The surface that this nanobody covers on its target, a redoxin domain-containing protein from an unclassified Oscillochloris, is a short helix with the strand and loops beside it. Hydrophobic side chains lie there among charged ones and exposed backbone groups.

Target sequence: MERKLNTTRPRLSVGNVVPNFTLKDLNDEPISRGAYRVLRHLVLVLLPNISAATQTYIEELRDSYATIHAAEGEVLVLIGEPVAQAAEVYAELDTPFHILIDSEKAVSAKFLPEGAGYGIFILDRYGALHAQWVLSAPPFPPVEDVVEWIEAIDNQCTL

Starting nanobody: EVQLVESGGGLVQAGGSLRLSCAASGFTISHQLLYWYRQAPGKEREWVAAINRFEDTRYADSVKGRFTISRDNSKNTVYLQMNSLKPEDTAVYYCNVEDVLEDDEYQNYWGQGTQVTVSS

The two are predicted to dock like this:
């Protein structure tokens, strides 16, 4: 059965370096997108709120994290909820990656057009955008597609 | 005033070891990206190693397994341990510290470099 995604027109262009940002994680620790520059490819996952669909997707990312990490990738999830609500729900998920709080959605606004609440962005280790899904609603792309993008980027020419 | 001062370079025989240090003053390196670069005569400057605040590391293929980047935040210093040195490692070595600024900008700081010469 074919999965239909609720895509919208993206704000960012493939091939361009995406905006940097620094947000606090669930433990009030500042984490920057730029902290992985030169080191790891990135999967950025922008979610507007807590829901069954977003929790399920974070769990799927967690379950694939070892494969992403082995391809020299890293995952950052941005949540548009207050820290108290996000920490209660997502601390139980025991993710190996950072969940960052974008409660005012100021960072998400740099990545997403109006009307889109969700985004998944695949960056190389220099911050250039290779792929994106900009969505108005669930469902999300299969995590297998995200893994394939990270593996493909990592298999490109060596320095 | 922000300064980076490399030290530990010199002349060494092939197969030998050197440890480079880069001491920072005027700012704290604890959350910064730290790099080593090198430039051989007549060549472009090339990246050698990186370390982030989480101690995640990456190396250029030409040095992997021989060089180790590390940091000591209490001494505000980044290191490059260079083992099994080869004549092709001869270069001026530069440390580079990258600071993430507000408004999604980077500030880069460079040292003046330290010469490493590996004789055959």
């Amino acid at each position: 059965m074919e999965r239909k995604l609720n895509t919208t027109r993206p704000r960012l262009s493939v091939g361009n370096v995406v905006p940097n940002f620094t947000l606090k994680d669930l433990n009030d620790e500042p984490i920057s997108r730029g902290a992985y520059r030169v080191l790891r490819h990135l999967v950025l996952v922008l979610l507007p709120n807590i829901s069954a669909a977003t929790q399920t997707y974070i769990e799927e990312l967690r379950d694939s994290y070892a494969t992403i990490h082995a391809a020299e990738g890293e995952v950052l999830v941005l949540i548009g909820e207050p820290v108290a609500q996000a920490a209660e729900v997502y601390a139980e998920l025991d993710t190996p990656f950072h969940i960052l709080i974008d409660s005012e959605k100021a960072v998400s606004a740099k990545f997403l057009p109006e009307g889109a609440g969700y985004g998944i962005f695949i960056l190389d280790r220099y911050g250039a955008l290779h792929a994106q899904w900009v969505l108005s609603a669930p469902p999300f792309p299969p995590v297998e597609d995200v893994v394939e993008w990270i593996e493909a980027i990592d298999n490109q020419c060596t320095l | 005033e922000v300064q980076l001062v490399e030290s530990g370079g010199g002349l060494v025989q092939a197969g030998g070891s050197l440890r480079l240090s880069c001491a920072a003053s005027g700012f704290t390196i604890s959350h910064q990206l730290l790099y080593w670069y090198r430039q051989a005569p007549g060549k472009e400057r090339e990246w050698v190693a990186a370390i982030n605040r989480f101690e995640d590391t990456r190396y250029a293929d030409s040095v992997k397994g021989r060089f180790t980047i590390s940091r000591d935040n209490s001494k505000n210093t980044v290191y490059l341990q260079m083992n099994s040195l080869k004549p092709e490692d001869t270069a001026v070595y530069y440390c580079n510290v990258e600071d993430v600024l507000e408004d999604d900008e980077y500030q880069n700081y460079w040292g003046q470099g330290t010469q490493v010469t590996v004789s055959s």

Residues are numbered sequentially along each chain, not by an antibody scheme. All structures and binding effects described here are computed, so even the plausible ones remain unmeasured predictions.

At the start, binder Y35 and W47 rest against target V38, while CDR2 covers target L39 and forms salt bridges to target E29 and R40. CDR3 meets target N20, G34 and R37. Each trial edits the best design so far and is compared with it.

The first trial makes the CDR1 edit L33D, and the predicted effect is strongly negative. Binder L33 only grazes target G34, A35, R37 and L39, yet with aspartate there the binder cannot be placed reliably. A likely reason is that a carboxylate pays to shed water in this largely nonpolar spot. The leucine stays.

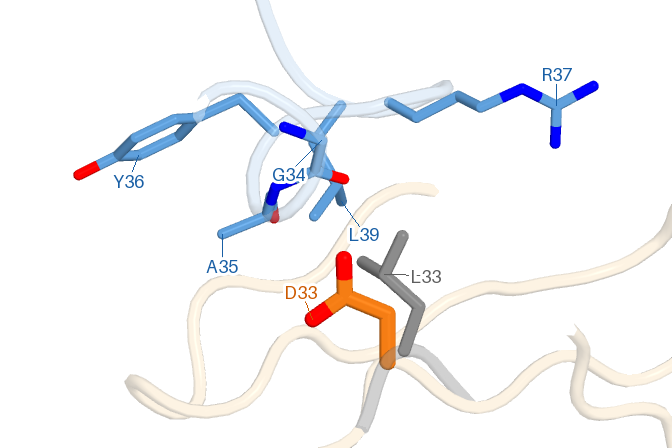
L33D overlaid on the earlier pose, with the old side chain in gray, the new one in orange and target G34, A35, Y36, R37 and L39 in blue. These views use one predicted model apiece and draw its polar contacts as dashes; some don't hold up in repeat predictions, and the text doesn't count them.

With D56G/R58L in CDR2, predicted affinity falls sharply. Binder D56 forms the salt bridge to target R40, and binder R58 hydrogen-bonds to the backbone of target V38 while lying against target R125. Neither new side chain can make those polar bonds, and no dependable binding mode emerges. Either loss could be responsible.

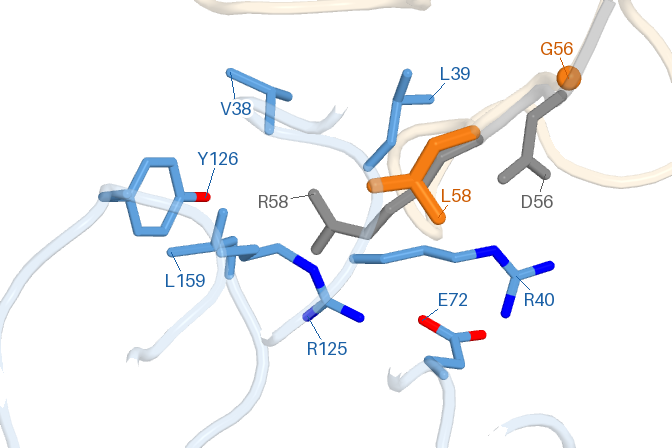
D56G/R58L on the earlier pose, with target V38, L39, R40, E72 and R125.

Next comes A50G/Y106L, whose predicted effect is strongly negative. Binder A50 in CDR2 touches target L39, and binder Y106 in CDR3 covers target G34 and R37. Both edits shrink a side chain and probably remove useful packing, but the variant's position is too uncertain to show this.

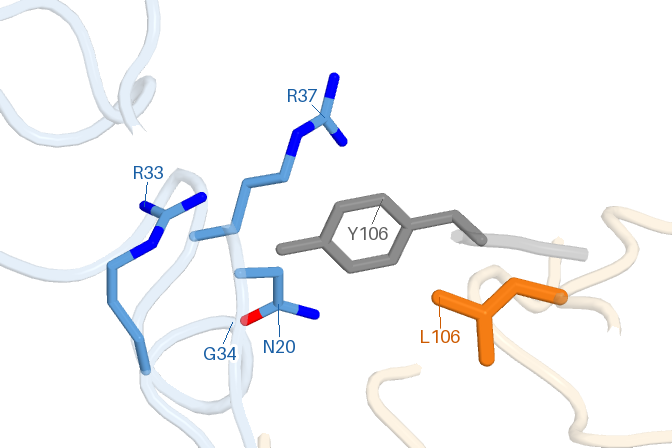
Y106L on the earlier pose, near target N20, R33, G34 and R37.

The CDR1 edit H31Y raises predicted affinity. The histidine hardly reaches target E29, whereas the tyrosine hydrogen-bonds to it. The longer side chain appears to bring a hydrogen-bond donor within range of the carboxylate. H31Y is carried forward.

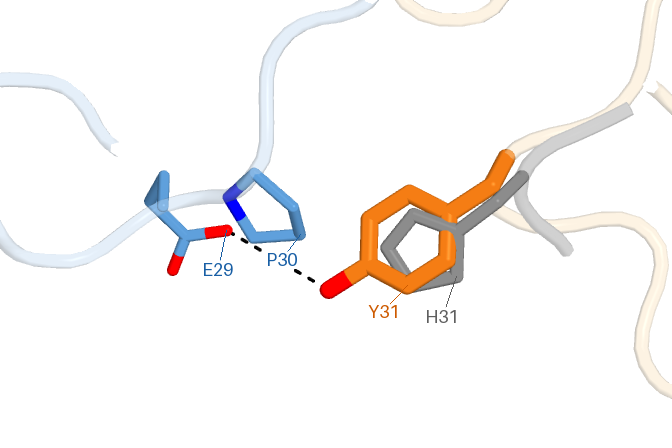
H31Y beside target E29 and P30.

When N52M/R53Y is tried in CDR2, predicted affinity falls steeply. Binder N52 hydrogen-bonds to the backbone of target A35 and touches target L39. Binder R53 pairs with target E29 and bonds to the backbone of target P30. Methionine lacks the amide and tyrosine lacks the charge, which may be why no convincing complex is found.

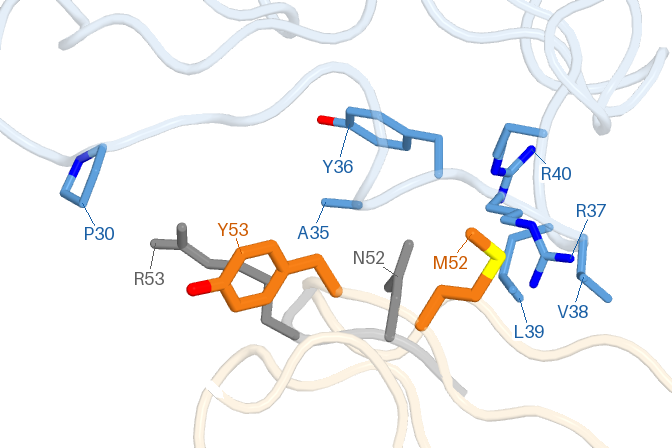
N52M/R53Y on the earlier pose, with target P30, A35, Y36 and L39.

The charge reversal R58E has a strongly negative predicted effect. Binder R58 sits close to the similarly charged target R125, so an acid might seem a better partner. However, the arginine also hydrogen-bonds to target Y126 and to the backbone of target V38, and the glutamate variant has no reliable placement. Arginine's reach and hydrogen-bond donors seem to outweigh the nearby repulsion.

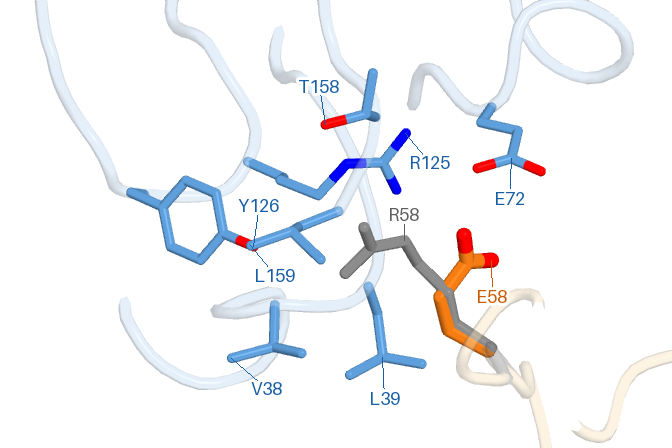
R58E on the earlier pose, among target V38, L39, E72, R125 and Y126.

F54Y/D104G edits CDR2 and CDR3 together, and predicted affinity rises. Binder Y54 keeps the ring's packing against target I31 and Y36, adds contact with A35, and hydrogen-bonds to the backbone of target P30 and S32. Binder G104 gives up the aspartate's bond to the backbone of target N20 and only skims that loop.

Elsewhere, the backbone of binder V100 now bonds to target N20, and binder R58 gains packing with target L39 and a salt bridge to target E72. Binder R53 loses its bond to target P30, and binder D56 its packing against target L39 and R40. The added hydroxyl and a more flexible CDR3 may both help, but their shares cannot be separated. Both edits join the best design so far.

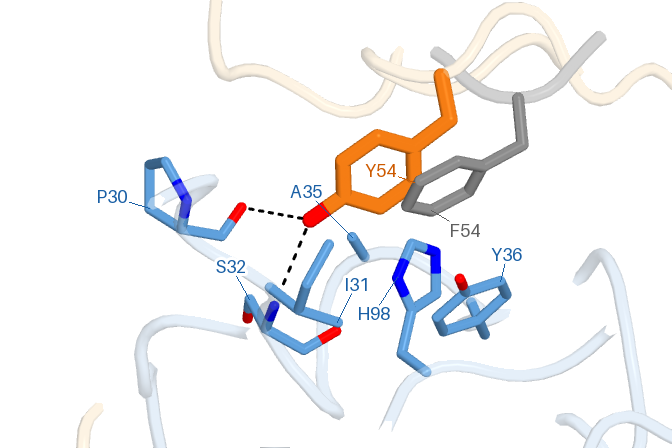
F54Y with target P30, I31, S32, A35 and Y36.

For E98Q/G104D in CDR3, the predicted effect is negative and large. The salt bridge from binder E98 to target R37 becomes a hydrogen bond from a neutral amide. The restored D104 bonds to the backbone of target N20 again, but binder V100 loses its hold on target N20 and R37. Binder D56 regains its salt bridge to target R40, apparently without making up for these changes. Neither edit is kept.

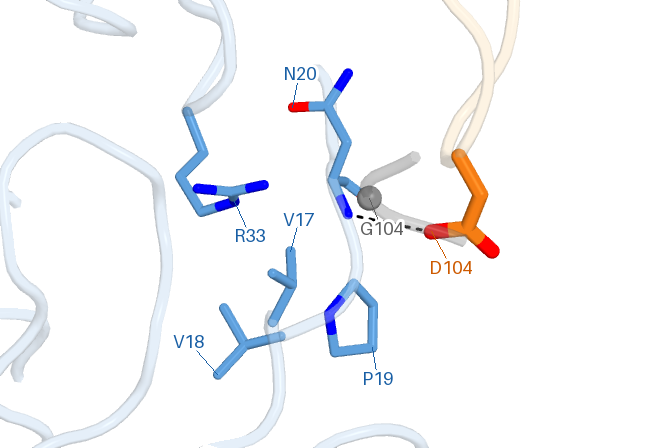
G104D near target V17, V18, P19, N20 and R33.

Y106F on its own leaves predicted affinity essentially unchanged. Either ring lies against target R37, which suggests that the aromatic face does the work and the hydroxyl adds little. The best design so far retains its tyrosine.

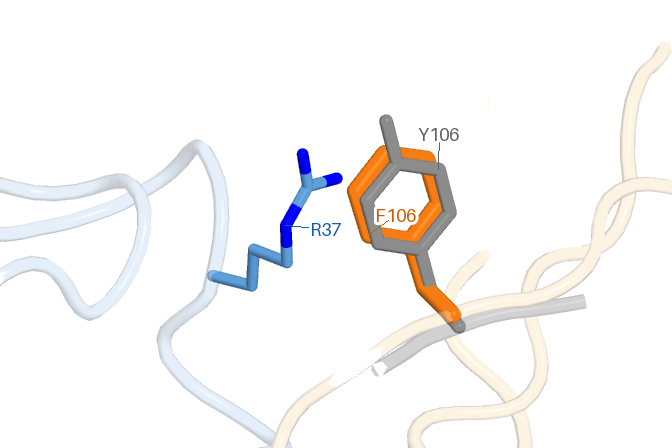
Y106F beside target R37.

Predicted affinity falls with the CDR3 edit V100Y. The valine fits against target N20, G34 and R37, with its backbone bonded to N20. The tyrosine instead contacts target S32, G34 and A35 and hydrogen-bonds to S32. The backbone of binder L101 picks up a bond to target N20 as binder E102 loses one, and binder D56 pairs with target R40. Despite the new contacts, the large ring seems to disturb a loop that sits better around a compact residue.

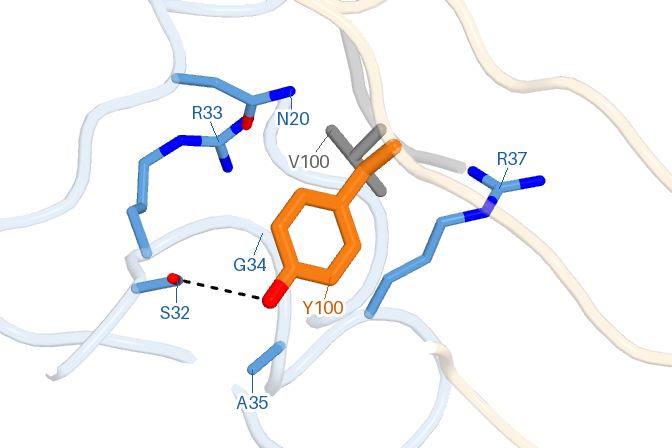
V100Y with target N20, S32, G34, A35 and R37.

The pair D56E/Y106F has a positive predicted effect. Binder D56 only brushes target Y36 and L39, while the longer E56 approaches target E74, another acid. Binder F106 stays against target R37, and binder A50 loses its packing with target L39. Since Y106F alone is neutral, the gain probably comes from D56E or from the combination, although the contacts do not explain it. Both edits are carried forward.

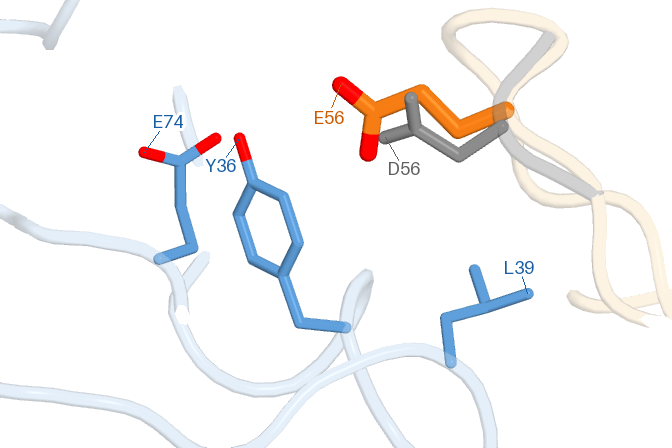
D56E near target Y36, L39 and E74.

With R58F/G104D, predicted affinity drops a long way. Binder R58 by now bonds to the backbone of target V38, pairs with target E72 and leans on target L39 and R125. Phenylalanine could offer packing but neither polar interaction, and aspartate would restrict the loop at binder position 104. The variant cannot be positioned with confidence.

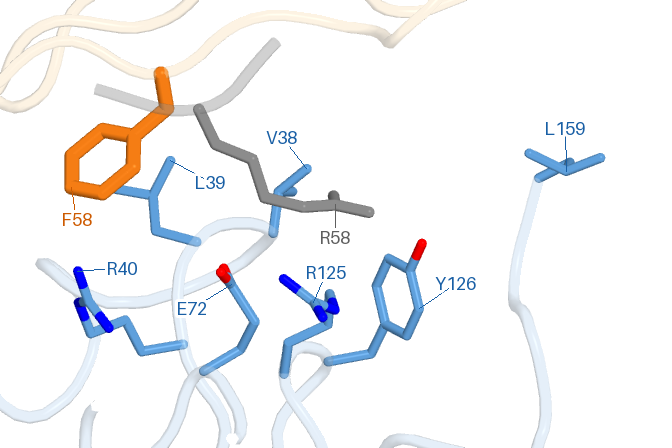
R58F on the earlier pose, with target V38, L39, E72 and R125.

The CDR3 edit L101F brings a large fall in predicted affinity. The leucine makes only glancing contact with target N20, and the phenylalanine finds no lasting partner, yet the whole binder shifts. Binder Y31, L33 and R53 gain contacts with target P30, R37 and E29, respectively. Meanwhile binder N52 and Y54 lose their bonds to the backbone of target A35 and P30, and binder R53 leaves target A35. The edit may act indirectly, through the shape of CDR3.

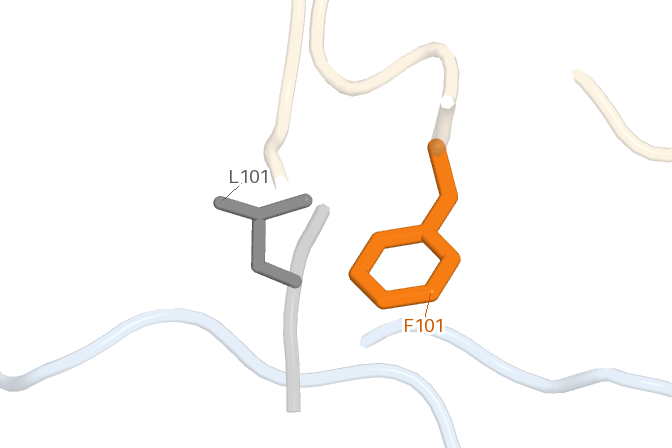
L101F with the old binder overlaid on the new pose and no target residue close enough to draw.

The predicted effect of R58Q/G104E is strongly negative. Glutamine can donate hydrogen bonds, but it is shorter than arginine and cannot form the salt bridge to target E72. Glutamate adds bulk and charge where binder G104 skirts target V17 to N20. Either could contribute, and there is no trustworthy model of the complex to distinguish them.

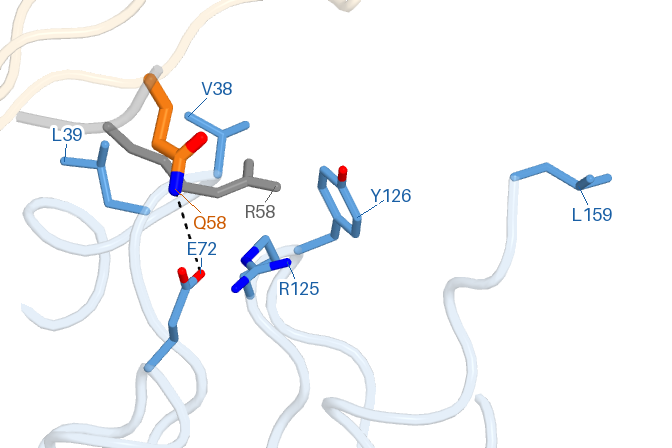
R58Q on the earlier pose, beside target V38, L39, E72 and R125.

Under N52K/G104L, predicted affinity falls markedly. Lysine replaces the short amide that bonds to the backbone of target A35 with a long, charged chain beside target L39. Leucine removes the glycine's flexibility in CDR3. Crowding at either site is plausible, though the variant's placement is unresolved.

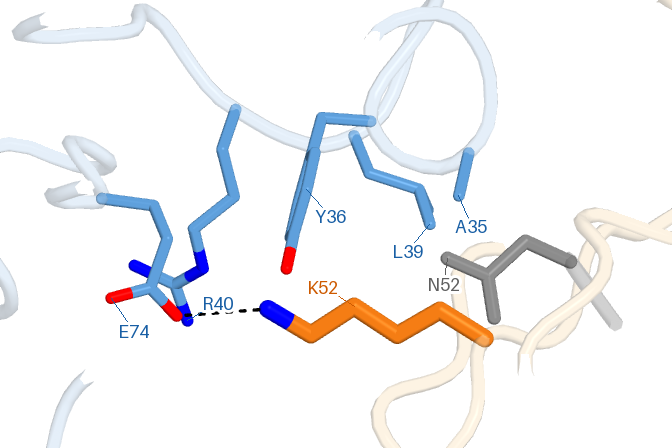
N52K on the earlier pose, with target A35, Y36, L39, R40 and E74.

Y35E/E98R changes charges in CDR1 and CDR3, and the predicted effect is negative. Binder E35 gains a salt bridge to target R37 but gives up the tyrosine's packing against target V38. Binder R98 still touches target R37, now with a like charge. The binder shifts, gaining contacts through Y31, L33 and R53 while losing the bonds from N52 and Y54 to the backbone of target A35 and P30. The relocated salt bridge seems a poor substitute for the original arrangement.

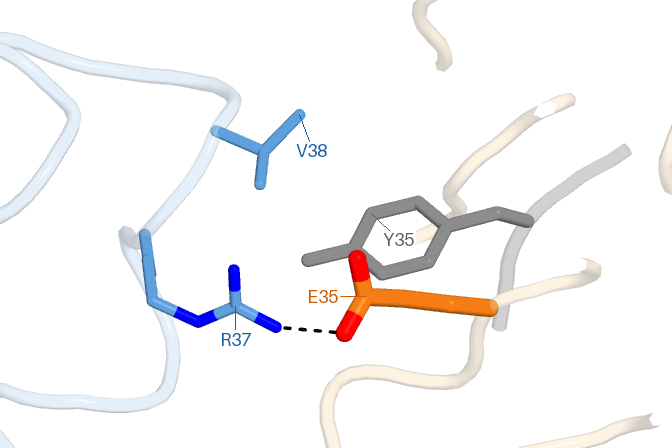
Y35E beside target R37 and V38.

The best design overall carries H31Y/F54Y/D56E/D104G/Y106F. Its predicted affinity is far above that of the start, and its interface is modelled with confidence.

Final sequence: EVQLVESGGGLVQAGGSLRLSCAASGFTISYQLLYWYRQAPGKEREWVAAINRYEETRYADSVKGRFTISRDNSKNTVYLQMNSLKPEDTAVYYCNVEDVLEDGEFQNYWGQGTQVTVSS

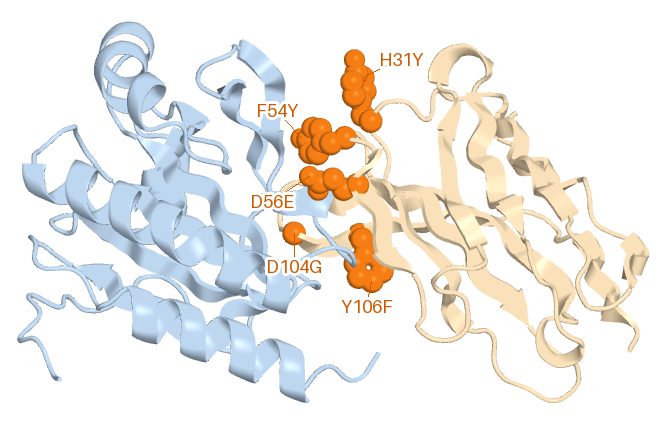
The whole final complex, with the target in pale blue, the binder in pale orange and the side chains that differ from the start as orange spheres.

Against this target, the predictions favor a binder that combines hydrophobic packing with hydrogen bonds to exposed backbone. In CDR2, that means a short amide at position 52 for target A35, a tyrosine at 54 to cover target I31 and Y36 while bonding to P30 and S32, and an arginine at 58 to reach target V38 and E72. Aromatic residues at binder positions 35 and 47 cover target V38, while an acid at 98 and an aromatic ring at 106 meet target R37. Tyrosine is favored at binder position 31 and compact valine at 100. Glycine at 104 and glutamate at 56 also belong to the favored design, though both arrive in paired edits.

The predictions disfavor an acid at binder position 33, aromatic rings at 100 or 101, and replacing R58, even with a residue that seems to complement target R125. Paired edits that replace binder N52 or E98 also fare poorly. Light contact with the target does not make a position safe to edit, as binder L33 and L101 both show.